The starting design was a 63-residue minibinder, modelled with its three helices gathered around a small patch on a MarR family transcriptional regulator from Pseudomonadota.

Target: MVSTNMPPYRVSLAGLLLAAREAVMAPIRPCLRDAGVTDQQWRVLRALSDEGALDLGSLAAHALLHPPSATRIIKDMADRGLIQRAVDPANKRRIILQLTEAGEDLVHDASPQIIDVLDSYAADLGTARLAALRRELQALIDIIGKEEARRN

Starting design: NEFGIKTLKEMKMERPRVVKELKKPYQKMADDGLDYFEAIQSIKDIEEMSDEELLEFLEIFYP

The predicted pose of the binder on its target:
């Protein structure tokens, strides 16, 4: 075996994505700790804040959670009084979830600190470069998703 | 649902098969090292669901 074109892991696509996620999240984790929520709980709160009421399946997808994790996390957050079930008037058997007032307050109270961190990324990297990076990441996600659908 | 299970009695009888099938994708993720801790947690979450919770879970995610 003479040749392989695999780069060193830390500069491979997979390695860079892992390292970048950890770097982005590291300064955010103290903000979430101060707010009393985990990263996964924060993603649920944000999904409901951004989208409004969502059914359980849609919430799991928007929060980027595996279904079993979503079920547990949502139950825990409902027990904590941060989210609540709403009735879908068109289909009373459908489980629709929304923020409570406490959940909305938590998002409102935690957001400024997190926004400050995100603003520092934009200031240091440059707003245009950050926007371009987000677009390329989305394009990568989209093209990989199309290939997976084709193979299946 | 995709497992053909409609009642709690059926779920109680079929639970070992259902849990085994639901765990497969997460076991594969854990074996590959991809999102290892999240995969292990999903496996535990599946194992800890009651029969009622599993039935509801199937209706939502495997309709």
């Amino acid at each position: 075996m003479v040749s392989t074109n695999m780069p060193p892991y830390r500069v491979s696509l997979a390695g860079l994505l892992l390292a970048a996620r950890e770097a982005v999240m590291a300064p955010i984790r103290p903000c979430l700790r101060d707010a009393g929520v985990t990263d996964q709980q924060w993603r649920v709160l944000r999904a409901l804040s951004d989208e409004g009421a969502l059914d359980l399946g849609s919430l799991a997808a928007h929060a980027l959670l595996h279904p079993p994790s979503a079920t547990r996390i949502i139950k825990d957050m409902a027990d904590r009084g941060l989210i609540q079930r709403a009735v879908d008037p068109a289909n009373k058997r459908r489980i629709i979830l929304q923020l409570t007032e406490a959940g909305e307050d938590l998002v409102h109270d935690a957001s400024p600190q997190i926004i400050d961190v995100l603003d520092s990324y934009a200031a240091d990297l440059g707003t245009a470069r950050l926007a371009a990076l987000r677009r390329e990441l989305q394009a990568l996600i989209d093209i990989i998703g199309k290939e997976e659908a084709r193979r299946n | 649902n995709e497992f053909g299970i409609k009642t709690l009695k059926e779920m109680k009888m079929e639970r070992p098969r259902v849990v085994k099938e639901l765990k497969k994708p997460y076991q594969k993720m854990a074996d590959d090292g991809l999102d290892y801790f999240e995969a292990i947690q999903s496996i535990k979450d599946i194992e800890e669901m009651s029969d009622e919770e599993l039935l509801e879970f199937l209706e939502i995610f495997y309709p």

The target's Pro68 sat at the centre, ringed by binder Tyr26, Ser42, Asp45, Ile46, Met49 and Phe57. From the binder's first helix, Tyr26 and Met29 met target His66. From the second, Gln41 and Asp45 met target Arg72, and from the third, Ile60 and Phe61 covered target Leu56.

All structures and binding changes here came from computer prediction, with nothing measured in the lab. Each mutant was built on the best design so far, called the template, and compared with it.

## Mutant 1: I46L + F57K

With I46L + F57K, the binder was predicted to underperform the template by a wide margin. Binder Ile46 and Phe57 had both rested on target Pro68, with Phe57 also covering Pro67, and the mutant could not be placed reliably. A charged lysine probably suits those nonpolar rings poorly, though the leucine may also have mattered.

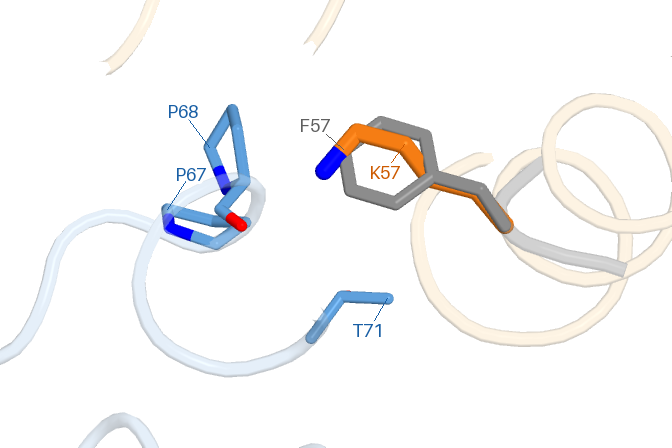
F57K overlaid on the template's pose, with the old side chain gray, the new one orange, and target Pro67, Pro68 and Thr71 blue. These views use one predicted model apiece and draw its polar contacts as dashes; a bond that most other predictions lack is treated as absent in the text.

## Mutant 2: D35E + S42M

Judged against the template, D35E + S42M conferred greatly improved predicted binding. In the second helix, binder Ser42 had touched target Pro68 and hydrogen-bonded to Ser69. Methionine gave up that bond but stretched across His66, Pro68 and Ser69, while the binder's new loop residue, Glu35, just grazed His66.

Binder Glu38 also gained a hydrogen bond to target Ser69 and a salt bridge to Arg72. Meanwhile, binder Asp45 and Met49 left Pro68, and Glu53 lost its salt bridge to target Lys75. Methionine's broader nonpolar surface is a plausible source of the gain, but neither swap was tested alone. Both were carried forward in the new template.

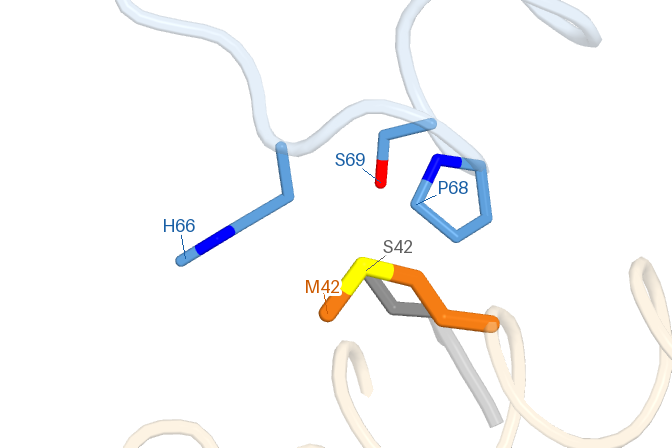
S42M with target His66, Pro68 and Ser69.

## Mutant 3: E38D + D45N + I46A + F61W

With E38D + D45N + I46A + F61W installed, the design was expected to be a far inferior binder, and its pose was uncertain. Binder Glu38 and Asp45 had formed salt bridges with target Arg72; one was now shorter and the other neutral. Alanine offered target Pro68 less surface, and tryptophan may have crowded the patch around target Gly57.

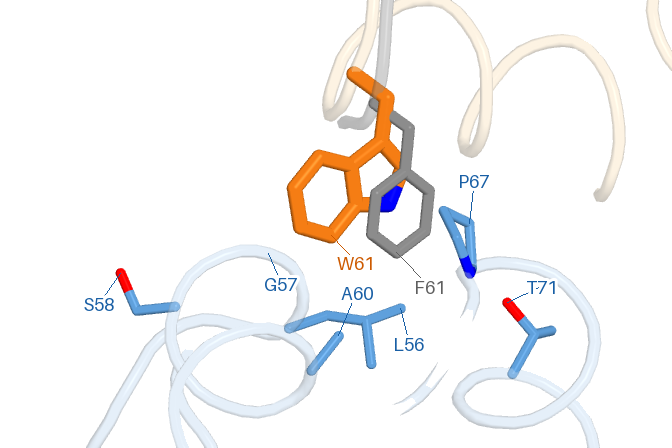
F61W overlaid on the template's pose, near target Leu56, Gly57, Ala60 and Pro67.

## Mutant 4: Y26I + D45Q

The Y26I + D45Q mutant fell far short of the template in predicted binding. Binder Tyr26 had lain against target His66 and Pro68, whereas isoleucine only skimmed Pro68. Binder Gln45 touched Pro68 and Arg72 but had no charge for a salt bridge. Binder Glu38 lost its bridge too, and Gln41 slipped off Arg72, suggesting damage in both regions.

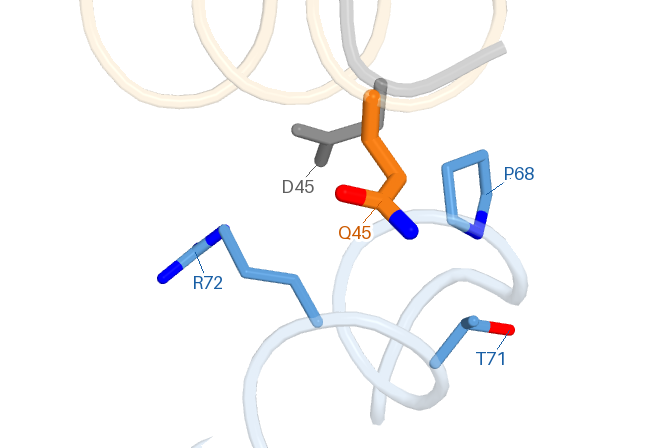
D45Q with target Pro68, Thr71 and Arg72.

## Mutant 5: E14D + L34D

Relative to the template, E14D + L34D left predicted binding about the same. Neither binder position, in the first helix and the following loop, held a lasting target contact before or after. Binder Glu53 regained its salt bridge to target Lys75 without evident benefit, and the swaps were not kept.

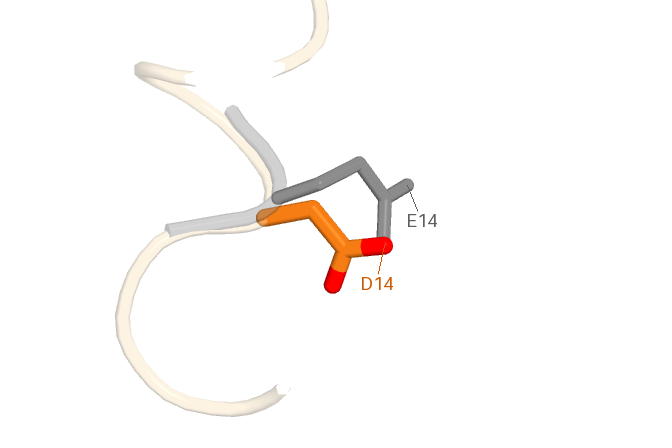
E14D, with no target residue close enough to draw.

## Mutant 6: E35S + M42N + D45Y + E56D

Carrying E35S + M42N + D45Y + E56D, the design was predicted to be a much poorer binder, and it sat differently. Binder residue 42 moved from the target's Pro68 region to Asp55 and Gly57. Binder Tyr45 settled among target Leu56, Pro67 and their neighbours, hydrogen-bonding to Thr71. Binder Asp56 took over the pairing with Arg72, and Ser35 made no lasting contact. The new contacts apparently could not make up for the old arrangement.

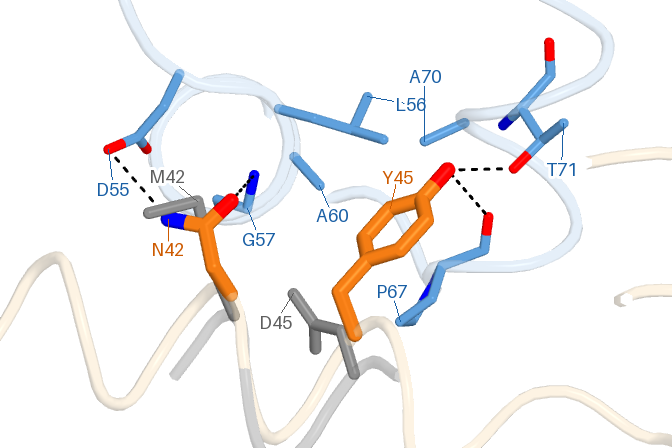
D45Y and M42N near target Asp55, Leu56, Gly57, Pro67 and Thr71, with the old binder overlaid on the new pose.

## Mutant 7: M49F + F61M

M49F + F61M performed far below the template in the prediction, with no dependable pose. Binder Met49, in a loop, had only brushed target Thr71, while Phe61 had spanned target Leu56, Gly57, Ala60 and Pro67. A flexible methionine may cover that patch less well than a flat ring, or the added bulk at 49 may have interfered.

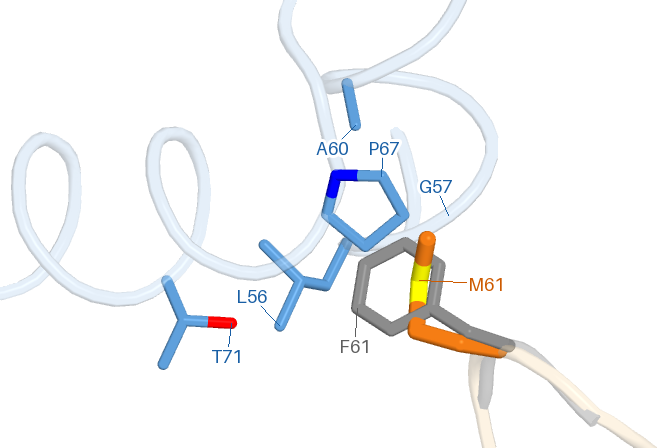
F61M overlaid on the template's pose, near target Leu56, Gly57, Ala60 and Pro67.

## Mutant 8: E38N + D45E

Compared with the template, E38N + D45E sharply diminished predicted binding and left the placement unclear. Both binder acids had paired with target Arg72. Asparagine removed one charge and glutamate pushed the other outward, so charge, reach or both may be important here.

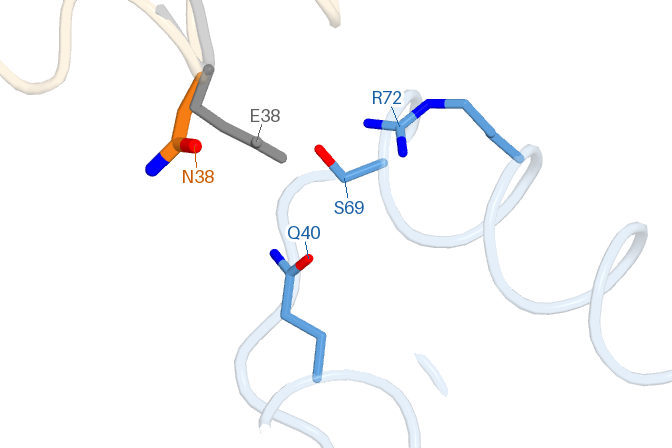
E38N overlaid on the template's pose, near target Gln40, Ser69 and Arg72.

## Mutant 9: K9E + I60T

With K9E + I60T in place, the design was modelled as a roughly equivalent binder. Binder position 9 stayed off the interface, and Thr60 leaned on target Leu56 as isoleucine had, perhaps because threonine is similarly branched and keeps a methyl group. The bridge from binder Glu53 to target Lys75 reappeared, but the template stayed unchanged.

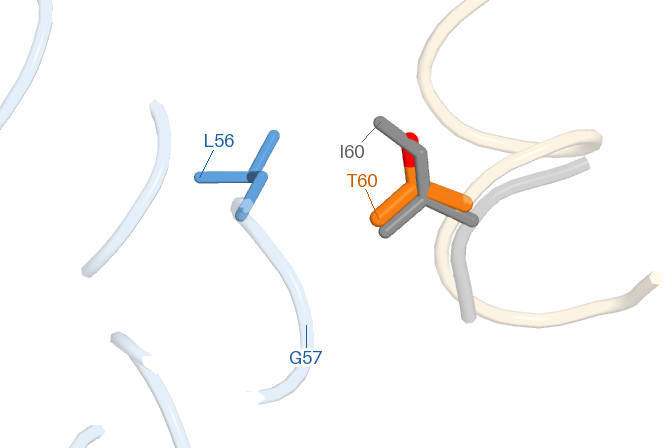
I60T with target Leu56 and Gly57.

## Mutant 10: K9E + E14D

The K9E + E14D mutant was predicted to perform like the template and was not adopted. Neither position in the binder's first helix engaged the target before or after, which probably explains why even a charge reversal made little difference.

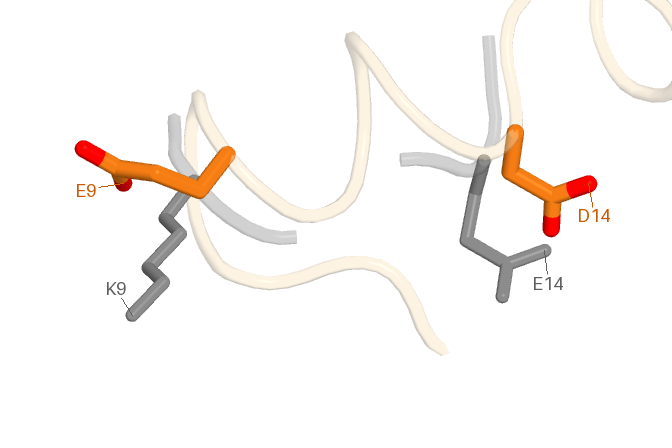
K9E and E14D, with no target residue close enough to draw.

## Mutant 11: Y26I + M42Y + D45Q + I60V

Against the template, Y26I + M42Y + D45Q + I60V gave much weaker predicted binding and no trustworthy pose. Tyrosine put a rigid ring where binder Met42 had fitted along target His66, Pro68 and Ser69, and valine shortened the side chain facing target Leu56. Their effects are hard to read, since Y26I + D45Q had already been costly without them.

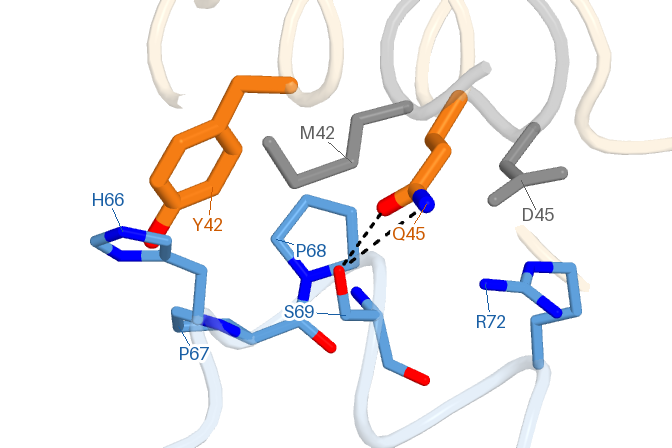
M42Y and D45Q with target His66, Pro68, Ser69 and Arg72.

## Mutant 12: E38T + Q41D

Once E38T + Q41D was installed, the design was expected to bind far less well, and its position was unresolved. Binder Glu38 had reached target Ser69 and Arg72, with Gln41 lying against that arginine. Threonine is short and uncharged, and a new acid at 41 apparently could not stand in for the lost one.

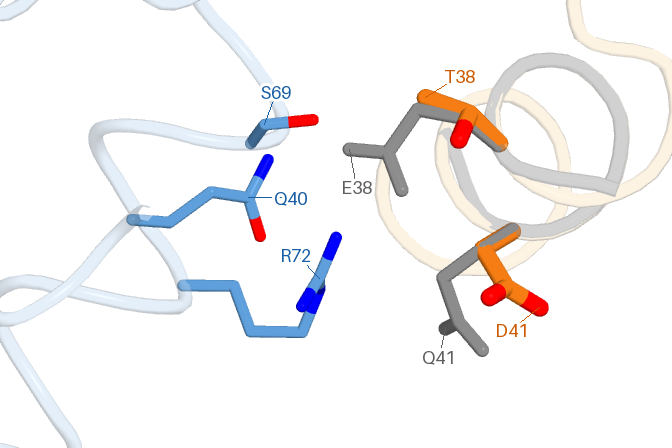
E38T and Q41D overlaid on the template's pose, near target Gln40, Ser69 and Arg72.

## Mutant 13: E38Y + M42L + I46M + F57V

E38Y + M42L + I46M + F57V trailed the template badly in computed binding, without a credible pose. Binder Met42, Ile46 and Phe57 had surrounded target Pro68, and their replacements stayed nonpolar but changed shape. A poorer fit is plausible, but so is harm from losing binder Glu38's charge beside target Arg72.

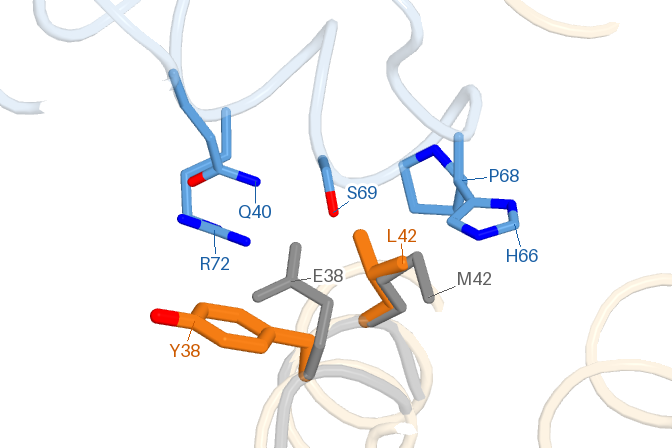
E38Y and M42L overlaid on the template's pose, near target His66, Pro68, Ser69 and Arg72.

## Mutant 14: I46L + F57H

Set beside the template, I46L + F57H greatly reduced predicted binding and left the pose in doubt. Histidine kept a ring where binder Phe57 had covered target Pro67 and Pro68, but a smaller, more polar one. As in mutant 1, polarity may have hurt, although I46L was common to both and could explain both losses.

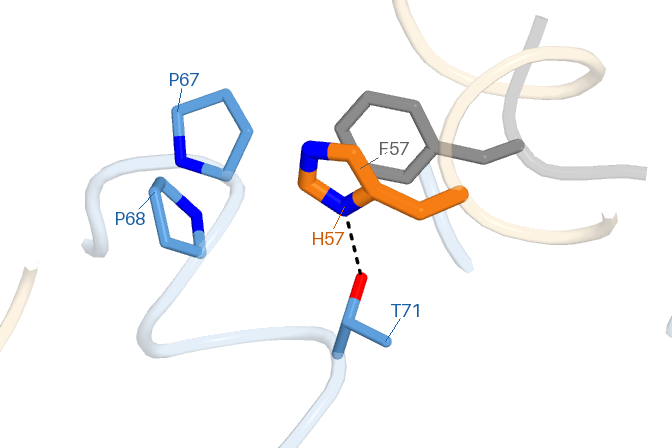
F57H with target Pro67, Pro68 and Thr71.

## Mutant 15: Y26I + I46L + E56F + F57T

With Y26I + I46L + E56F + F57T, the design was computed to be a far weaker binder and could not be positioned with confidence. Binder Tyr26, Ile46 and Phe57 had all touched target Pro68, so the swaps probably disrupted its covering. The new ring at binder position 56, previously off the interface, offered no rescue.

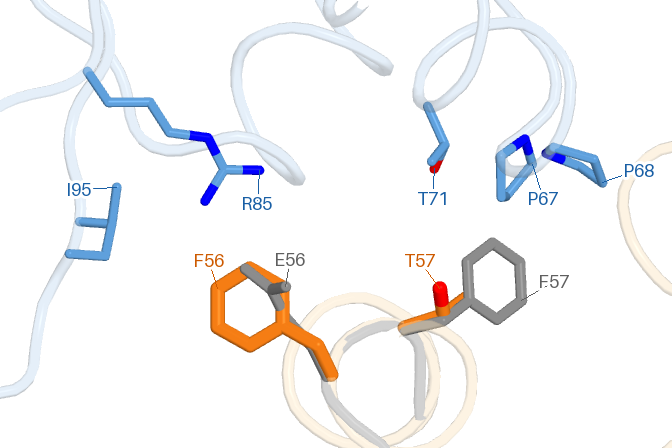
F57T and E56F overlaid on the template's pose, near target Pro67, Pro68, Arg85 and Ile95.

## Mutant 16: E2K + T7D + E14D + D31A

The E2K + T7D + E14D + D31A mutant was predicted to outperform the template. None of these positions, in the binder's opening loop and first helix, held a target contact before or after. Binder Glu35 went from grazing target His66 to hydrogen-bonding with it, which may have helped, but the contacts do not reveal how or through which swap. All four entered the new template.

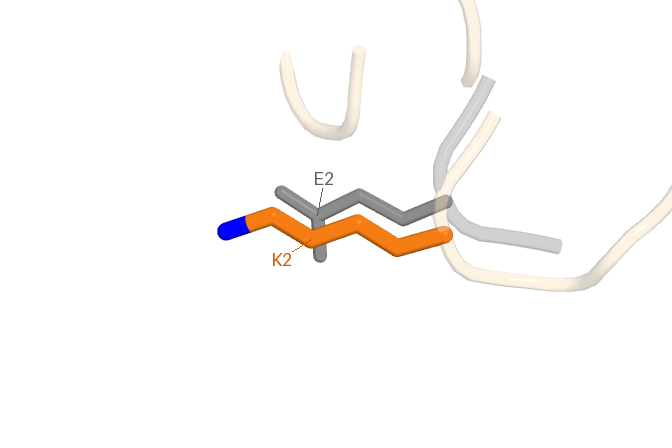
E2K, with no target residue close enough to draw.

## Mutant 17: Y26V + E38Q + I46F + F57M

Judged against this template, Y26V + E38Q + I46F + F57M brought a steep drop in predicted binding, with no reliable pose. Around target Pro68, binder positions 26 and 57 lost their rings while 46 gained one. Glutamine kept binder Glu38's length without its charge for target Arg72. Any of these could have contributed.

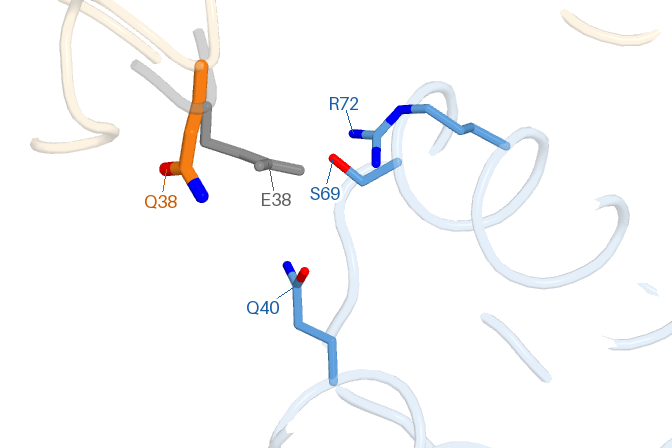
E38Q overlaid on the template's pose, near target Gln40, Ser69 and Arg72.

## Mutant 18: E35N + F61Y

Bearing E35N + F61Y, the design was predicted to be a much worse binder, and its placement was uncertain. Asparagine may be too short to keep binder Glu35's hydrogen bond to target His66. Tyrosine added a hydroxyl where binder Phe61 had met a nonpolar patch, possibly leaving it without a partner.

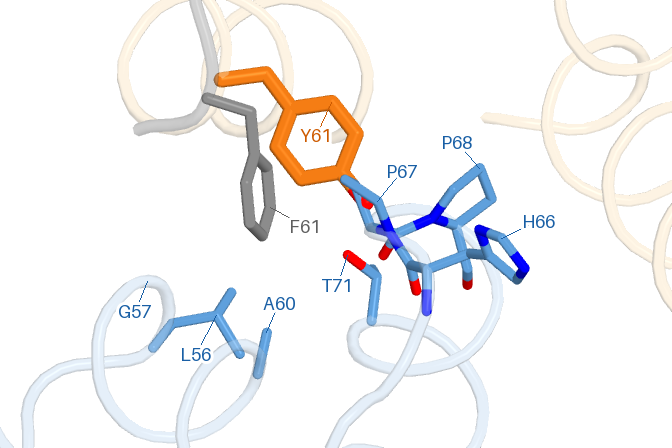
F61Y overlaid on the template's pose, near target Leu56, Gly57, Ala60 and Pro67.

## Mutant 19: M29F + E35L + E38L + E56A

M29F + E35L + E38L + E56A heavily underperformed the template in the prediction and found no convincing pose. Leucines could not reproduce the polar bonds from binder Glu35 and Glu38 to target His66, Ser69 and Arg72, a likely cost. Binder Met29 had also touched His66, and Glu56 had lightly brushed target Arg85, so the cause may be shared.

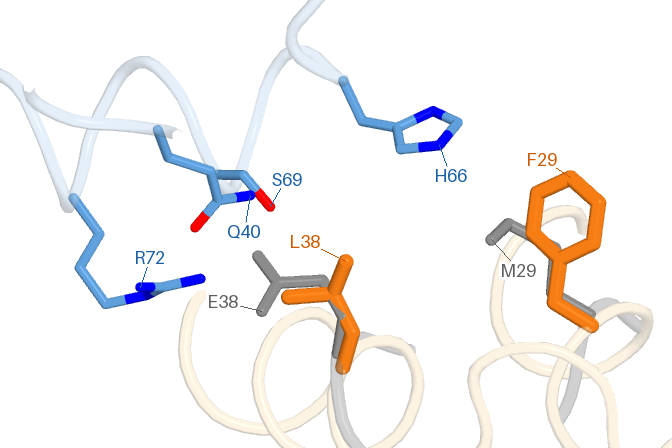
E38L and M29F overlaid on the template's pose, near target His66, Ser69 and Arg72.

## The overall best design

Mutant 16 finished on top, with predicted binding far better than the start and a confidently modelled interface. It combined D35E + S42M with E2K + T7D + E14D + D31A.

Final design: NKFGIKDLKEMKMDRPRVVKELKKPYQKMAADGLEYFEAIQMIKDIEEMSDEELLEFLEIFYP

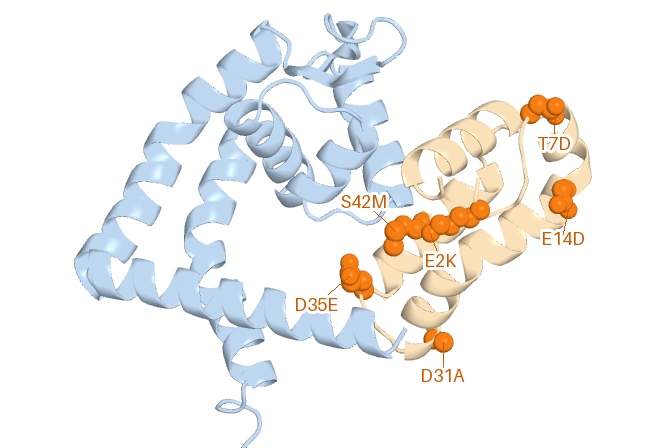
The final complex, with the target pale blue, the binder pale orange, and side chains that differ from the start as orange spheres.

## What this target wants

The predictions favored a close, largely nonpolar fit around target His66, Pro67 and Pro68, supplied by binder Tyr26, Met29, Met42, Ile46 and Phe57. That meant aromatic rings at 26 and 57, a long flexible side chain at 42 and a branched one at 46. Binder Phe61 extended this surface over target Leu56, Gly57 and Ala60.

Beside that core, they favored acids: binder Glu38 for target Ser69 and Arg72, binder Asp45 for Arg72 with Gln41 alongside, and binder Glu35 for target His66. Because swaps always came in groups, these individual roles remain inferences.

The changes to avoid, by these predictions, were removing the charges facing target Arg72, adding polarity around the prolines, and reshaping the side chains that covered them. Even mutants with conservative swaps there fared poorly. There was more freedom at binder position 60, which accepted threonine, and at positions off the interface, where one set of swaps improved predicted binding without touching the target.